Side-chain requirements of a minibinder against YneQ

The surface that the binder covers on YneQ, a protein from Bacillales, spans a helix, several strands and the adjoining loops. It mixes aromatic and aliphatic side chains with positively charged lysines and arginines, and the 65-residue minibinder lays two helices across it. All structures and outcomes described here are computed rather than measured, and real binding may differ.

Target sequence: MAFGIKRSDLNAWKSAVQQGKVAFLTHYWLDDRFPNANTVTKAACQDMKQLIAWGEKHGLKKEWIHVREGFPHFDLIGESQKRILQKERSLGNIQEYGLYIDV

Starting design: MTIKEMLEDVLELKEEGDDEIDEEIVFGEFKNFIRYFGIEENFSSKKGASYDAMYLALKKKLKEL

The two are predicted to dock like this:
């Protein structure tokens, strides 16, 4: 089991987000709502319009965006995490950082 | 990286992180380390109070590694 994310992965993710790409960071997260999950994937883009449009493709509502300075993002956990990562990986240009999870 | 080095890295991110997003990432990583080390404390469900308590517990644990 891998522990933690590397600072280099975090910094690469931040850079991709700041370039206006939708970029994915997976890190450990324990959430009582999802007892069978131990990770979350943050899908972020500094451009709010792009993030909203990306989310709509995956059935995500703009009201679910967590607004963090410079890093607005969706938190993907459980079945939505697996479904969306599988789809994005199949598109061939995924900007994925942090922990790798099989979907 | 060793478990000690990984713990050092996340504690440093908590101490030195400049971005609001860093706190969310660190909080999740802290909970994972707390479970891994079997630290038996009842942490508050309130994020802020739980965050500081986990930080102190993990700093103490680091000295044992």
């Amino acid at each position: 089991m891998a522990f933690g994310i590397k600072r280099s992965d975090l910094n690469a993710w931040k850079s991709a987000v700041q370039q206006g790409k939708v970029a994915f960071l997976t890190h450990y997260w324990l959430d009582d709502r999802f007892p069978n999950a131990n990770t979350v994937t943050k899908a972020a883009c500094q451009d709010m319009k792009q993030l909203i449009a990306w989310g709509e493709k995956h059935g995500l509502k703009k009201e679910w965006i967590h607004v963090r300075e410079g890093f607005p993002h969706f938190d993907l956990i459980g079945e939505s995490q697996k479904r969306i990562l599988q789809k994005e990986r199949s598109l061939g240009n995924i900007q994925e950082y942090g922990l790798y999870i099989d979907v | 990286m060793t478990i000690k080095e990984m713990l050092e890295d996340v504690l440093e991110l908590k101490e030195e992180g400049d971005d609001e997003i860093d706190e969310e990432i660190v909080f999740g990583e802290f909970k994972n380390f707390i479970r891994y080390f079997g630290i038996e404390e009842n942490f508050s469900s309130k994020k802020g109070a739980s965050y500081d308590a986990m930080y102190l517990a993990l700093k103490k644990k680091l000295k044992e590694l």

The binder's first helix lies against target Phe3, Arg7 and Leu10, while its second runs from target Arg68 and Phe71 across the strands to Tyr28 and Leu30. Each design is made from, and compared with, the best so far, called the working design. Mutations are always in the binder.

(1) Tyr36 to Phe seems not to matter for predicted binding. Without its hydroxyl, the ring only grazes target Phe3, and binder Lys31 loses contact with target Leu30, suggesting some tolerance at this end of the second helix. The starting sequence remains the working design.

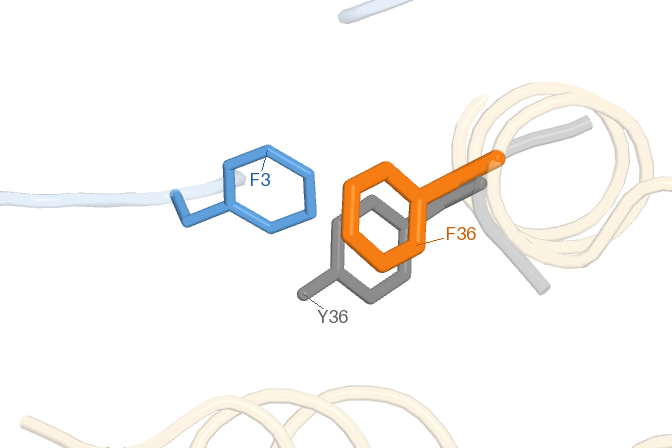
Tyr36 to Phe beside target Phe3, with the old side chain gray, the new one orange and the target blue. The close-ups each come from a single predicted structure, whose polar contacts are dashed; the text counts only contacts that most of the models share.

(2) With Glu20 to Trp, predicted binding worsens sharply. The glutamate rests against target Arg68 and hydrogen-bonds to the backbone of target Glu69. A bulky indole may fit poorly against this loop, although the mutant has no reliable placement to confirm it.

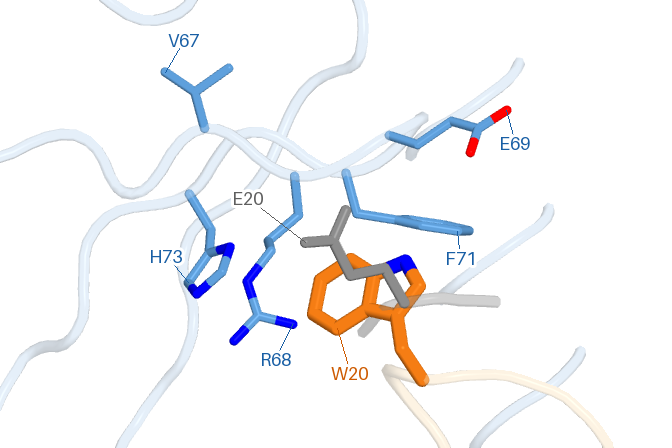
Glu20 to Trp near target Arg68, Glu69 and Phe71.

(3) Asp9 to Gly, Glu24 to Ile and Tyr36 to Met are together expected to leave affinity intact. Positions 9 and 36 disengage, and Ile24 touches target Arg68 but cannot keep the salt bridges to it and Lys42. A new bridge from binder Asp22 to target Arg7 may compensate. The mutations are not kept.

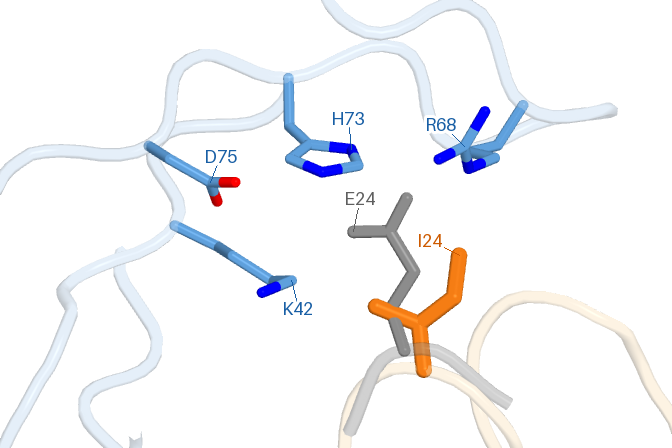
Glu24 to Ile among target Lys42, Arg68, His73 and Asp75.

(4) Ile25 to Asp, Gly28 to Phe and Arg35 to Ser seem to hurt predicted binding severely, and no dependable complex emerges. Ile25 had nestled among target Ile5, Leu25, His27 and Lys42, where burying a carboxylate is probably costly. Added bulk at 28, or losing Arg35's contact with target Leu30, could also contribute.

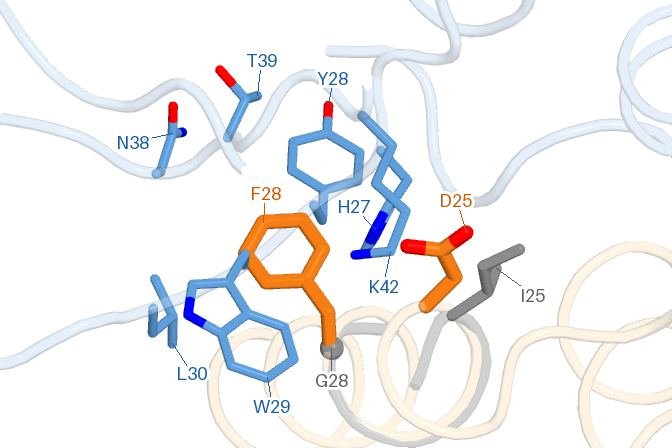
Ile25 to Asp and Gly28 to Phe, laid onto the earlier pose near target His27, Trp29 and Lys42.

(5) With Lys31 to Ile, modelled binding holds. Isoleucine still leans on target Leu30 but loses the lysine's hydrogen bond to that residue's backbone, so the bond appears dispensable. The working design is unchanged.

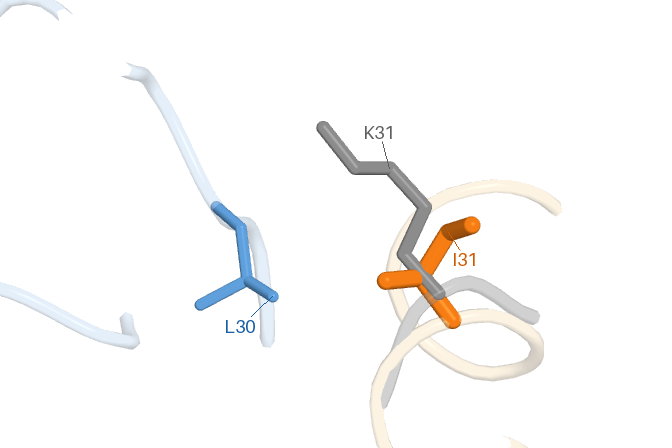
Lys31 to Ile beside target Leu30.

(6) Glu16 to Leu, Asp22 to Asn and Arg35 to Leu are expected to lower affinity greatly. The binder's position becomes uncertain, so only the old contacts offer a clue: Asp22 paired with target Lys14, and Glu16 brushed target Arg7. Removing two acids beside these basic residues is a plausible cause, though the change at 35 cannot be excluded.

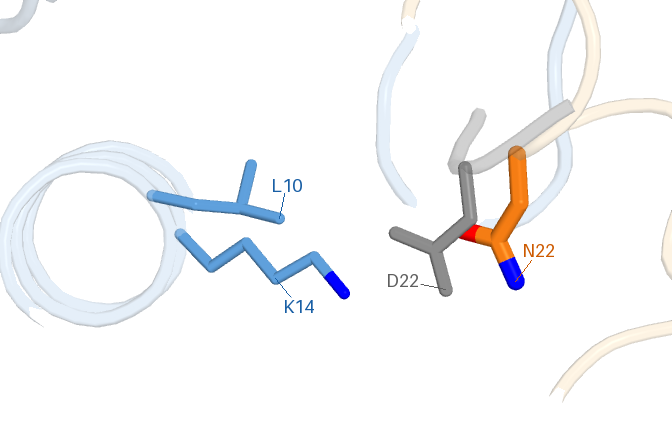
Asp22 to Asn, laid onto the earlier pose beside target Leu10 and Lys14.

(7) Asp22 to Thr with Glu29 to Asn seems to make no difference to predicted binding. Thr22 replaces the salt bridge to target Lys14 with a hydrogen bond, and position 29 shifts its hydrogen bond from the backbone of target Tyr28 to that of Ile5. These polar substitutes apparently suffice, but neither is adopted.

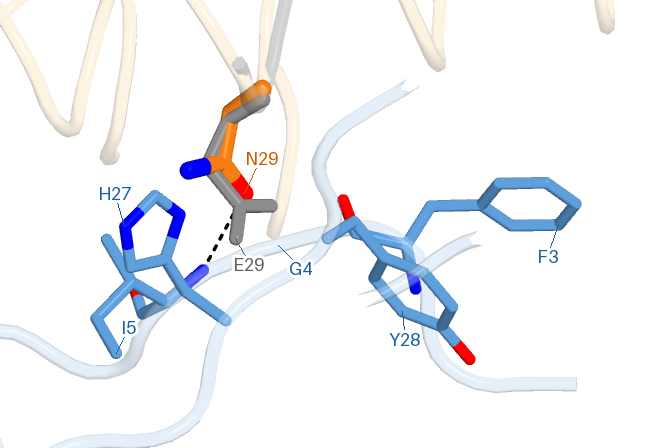
Glu29 to Asn near target Gly4, Ile5 and Tyr28.

(8) With Asp22 to Glu and Asn32 to Val, computed binding deteriorates greatly, leaving no trustworthy pose. The first mutation preserves the charge facing target Lys14, while the second puts a branched, nonpolar residue where asparagine met target Tyr28. This design alone cannot separate their effects.

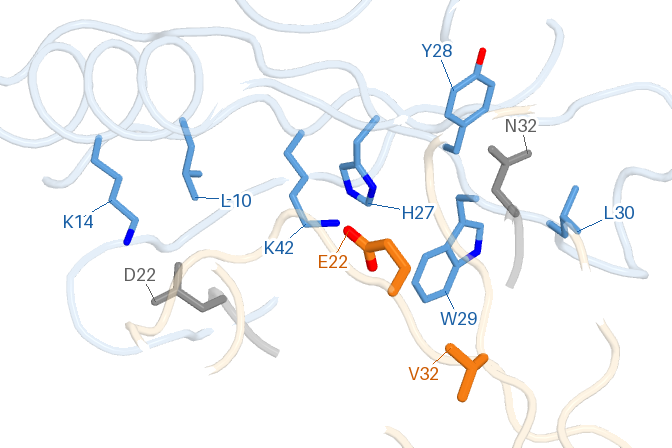
Asp22 to Glu and Asn32 to Val, overlaid on the earlier pose near target Lys14 and Tyr28.

(9) Ile25 to Asp, Glu29 to Trp and Tyr36 to Leu are expected to reduce affinity steeply, and the binder cannot be placed with confidence. Both designs containing Asp25 fare badly, consistent with a need for nonpolar bulk there. However, the residues meeting target Tyr28 and Phe3 also change here.

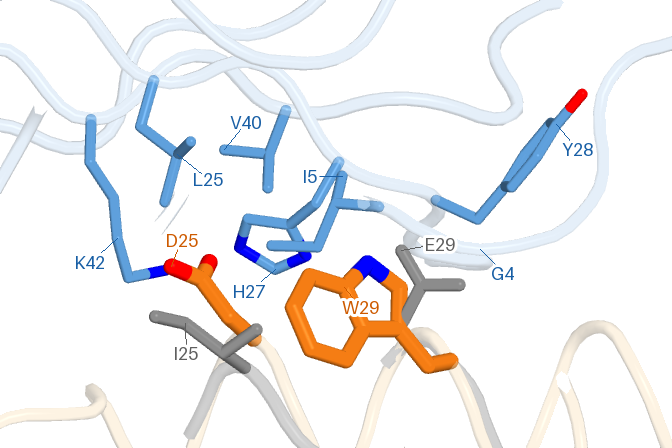
Glu29 to Trp and Ile25 to Asp, overlaid on the earlier pose near target Ile5, Leu25 and Tyr28.

(10) Ile21 to Asp seems to hurt predicted binding. Isoleucine fills a pocket formed by target Trp13, Lys42, Arg68 and Phe71, whereas aspartate touches only target Glu69, and binder Glu20 and Glu24 lose interactions with Arg68. Despite its basic residues, the pocket appears to prefer hydrocarbon to an acid.

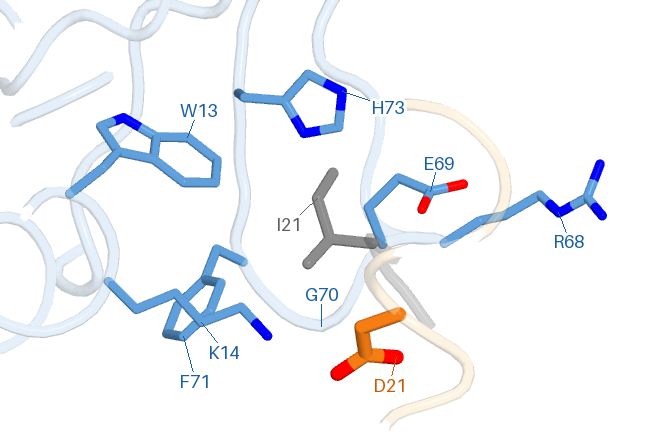
Ile21 to Asp near target Trp13, Arg68, Glu69 and Phe71.

(11) With Val10 to Leu, predicted binding improves. Neither residue makes lasting contact with YneQ, but binder Met6 now reaches target Gly4, and binder Asp19 settles against target Lys14. The effect is probably indirect, perhaps through leucine's greater helix propensity or better packing within the binder. This becomes the working design.

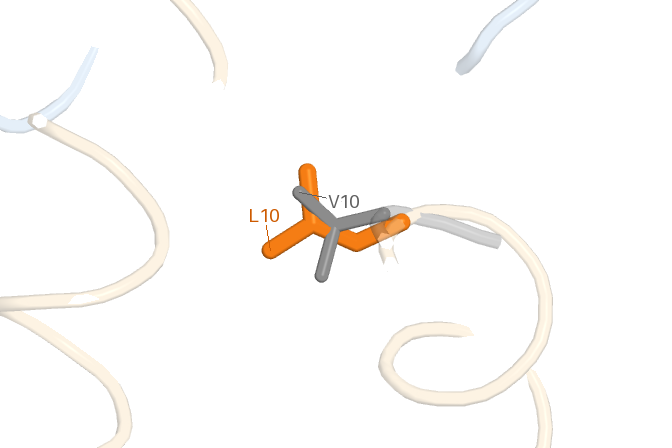
Val10 to Leu, with no target residue close enough to draw.

(12) Phe33 to Met with Lys47 to Met is expected to raise affinity, and both are carried forward. Binder Ile25 gains contact with target Trp13. Yet Met33 only skims target Phe3, where phenylalanine had packed, loop position 47 stays off the interface, and binder Asp9 loses polar bonds to target Arg7. The contacts do not readily explain the gain.

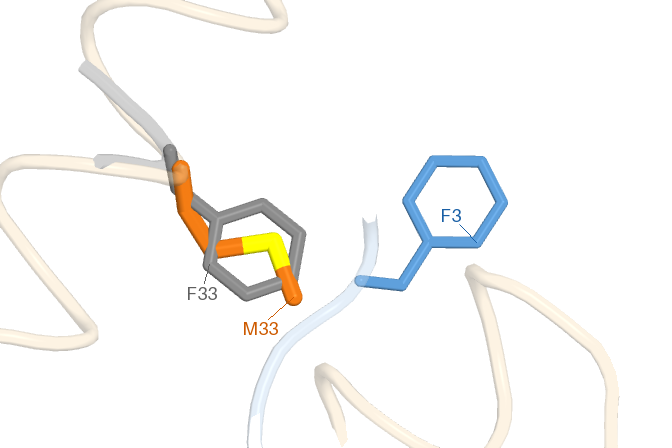
Phe33 to Met beside target Phe3.

(13) Asp9 to Glu, Gly28 to Ser and Phe37 to Leu seem to weaken modelled binding. Ser28 meets target Trp29 more fully than glycine does, while positions 9 and 37 make little or no contact before or after. The first helix loses contacts with target Phe3, Gly4 and Lys6, which may outweigh that gain.

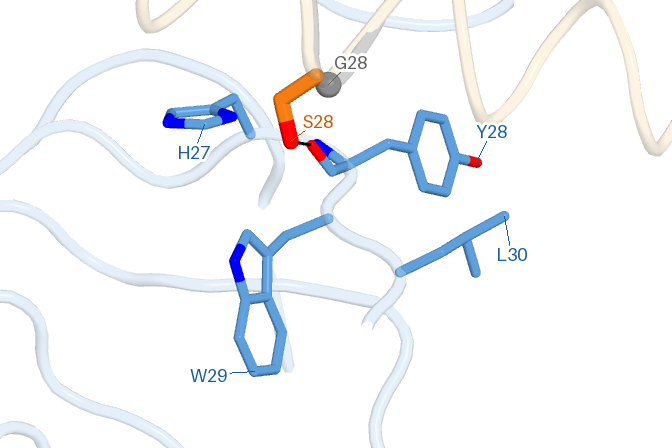
Gly28 to Ser near target Tyr28 and Trp29.

(14) With Asp9 to Gln, Ile21 to Leu and Gly28 to Trp, predicted binding is far worse. Leu21 keeps the same pocket partners, and Gln9 remains marginal. Trp28 spreads over target His27, Trp29 and Leu30, so it may prop the helix out of position where glycine allowed a close approach, although its effect is not isolated.

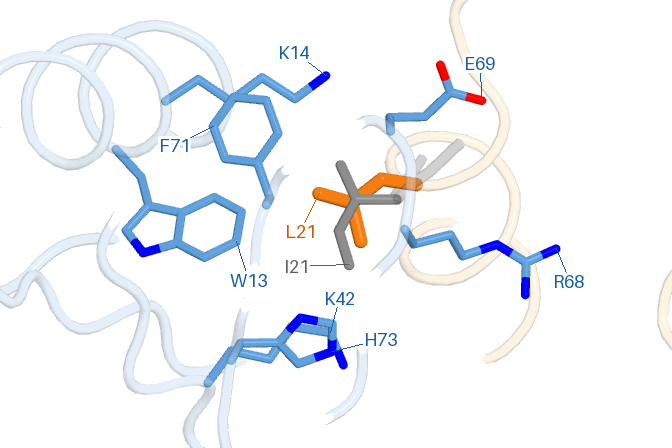
Ile21 to Leu among target Trp13, Lys42, Arg68 and Phe71.

(15) Glu24 to Asp is expected to preserve affinity. The shorter acid keeps the salt bridge to target Arg68 but no longer reaches Lys42 or His73. It also avoids the like charge of target Asp75, which may offset those losses. The working design retains Glu24.

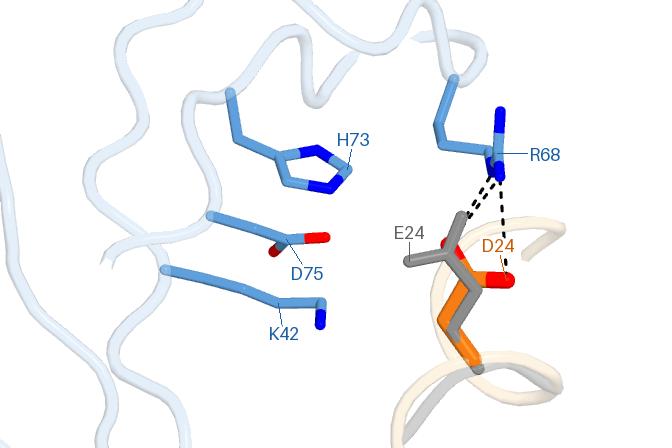
Glu24 to Asp among target Lys42, Arg68, His73 and Asp75.

(16) Asp22 to Glu seems neutral for predicted binding and is set aside. The longer side chain bridges to target Arg7 as well as Lys14 and lies against Leu10, but binder Glu12 loses its own bridge to Arg7. This tolerance points to Val32 as the likelier problem in design 8, although the background differs.

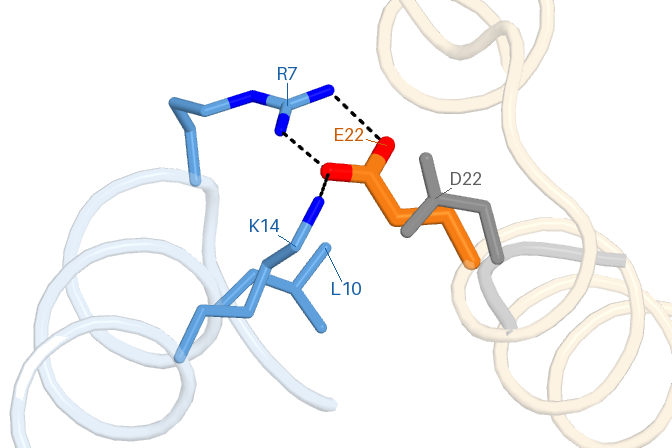
Asp22 to Glu beside target Arg7, Leu10 and Lys14.

(17) With Asp9 to Gln, Gly28 to Tyr and Asn32 to Tyr, computed binding falls sharply. Tyr28 of the binder presses on target Trp29, and Tyr32 adds contacts with target Phe3, Leu30 and Asn38, but binder Ile25 parts from target Trp13. The rings may gain peripheral contact at the expense of the central fit.

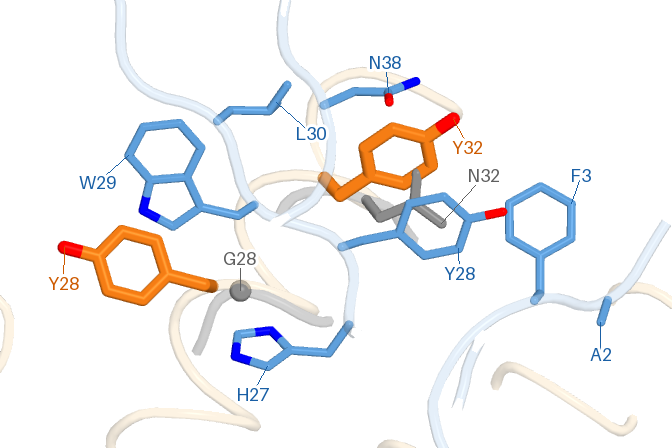
Asn32 to Tyr and Gly28 to Tyr near target Phe3, Trp29 and Leu30.

(18) Met6 to Ser, Leu13 to Ile and Asp22 to Glu are expected to increase affinity. Ser6 still touches target Phe3, Ile13 adds contact with target Lys6 and a backbone hydrogen bond to Arg7, and Glu22 again spans target Arg7 and Lys14. Since Glu22 alone is neutral, the gain probably needs at least one of the other mutations. All three enter the working design.

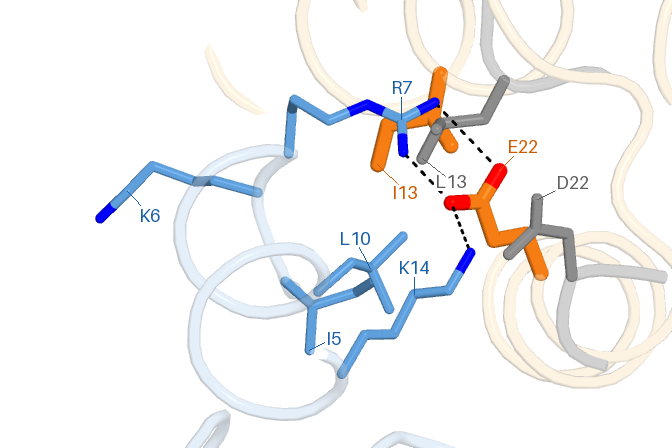
Leu13 to Ile and Asp22 to Glu near target Lys6, Arg7, Leu10 and Lys14.

(19) Phe27 to Lys with Gly28 to Ser seems to leave predicted binding unchanged. Position 27 gives up its contact with target Trp29, while Ser28 hydrogen-bonds to the backbone of target Tyr28, possibly an even trade. Neither mutation is retained.

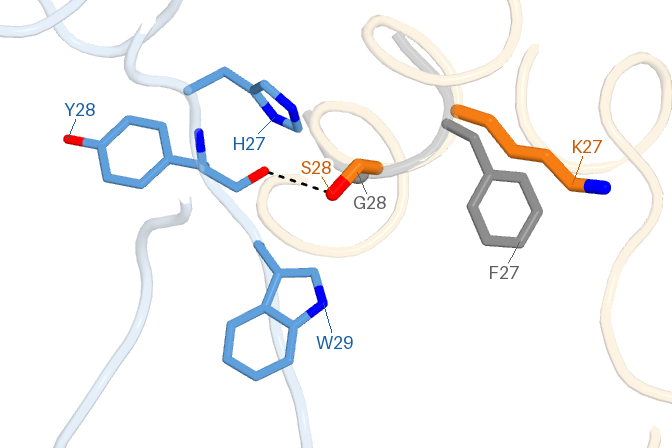
Gly28 to Ser and Phe27 to Lys near target His27, Tyr28 and Trp29.

The best overall is design 18, which is predicted to bind far better than the start. It carries Met6 to Ser, Val10 to Leu, Leu13 to Ile, Asp22 to Glu, Phe33 to Met and Lys47 to Met.

Final design: MTIKESLEDLLEIKEEGDDEIEEEIVFGEFKNMIRYFGIEENFSSKMGASYDAMYLALKKKLKEL

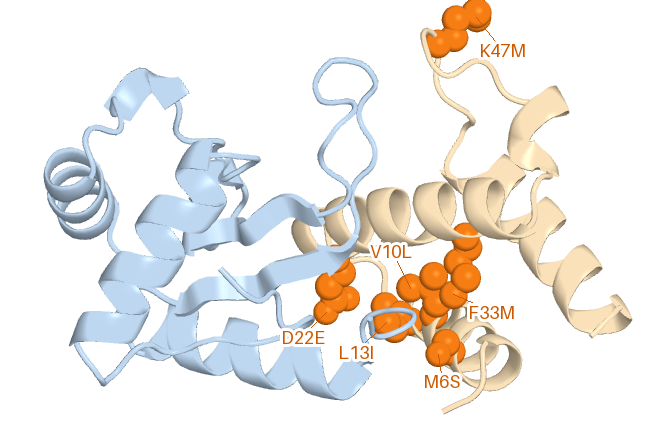
The final complex, with YneQ pale blue, the binder pale orange and the side chains that differ from the start as orange spheres.

Against YneQ, the predictions favor an aliphatic centre on the binder's second helix, with Ile21 against target Trp13 and Phe71, and Ile25 against target Ile5, Leu10, Trp13 and Leu25. Around it, binder acids at 16, 19, 22 and 24 pair with target Arg7, Lys14, Lys42 and Arg68, although 22 and 24 accept some uncharged replacements. Binder Ile13 covers the target helix, and a polar residue at 29 bonds to the target backbone. Leucine is preferred to valine at binder position 10, away from the interface.

The predictions disfavor aspartate at binder position 21 and tryptophan at 20. On the weaker evidence of combined mutations, they also disfavor aspartate at 25, valine at 32 and aromatic residues at 28, where a small residue appears to fit best.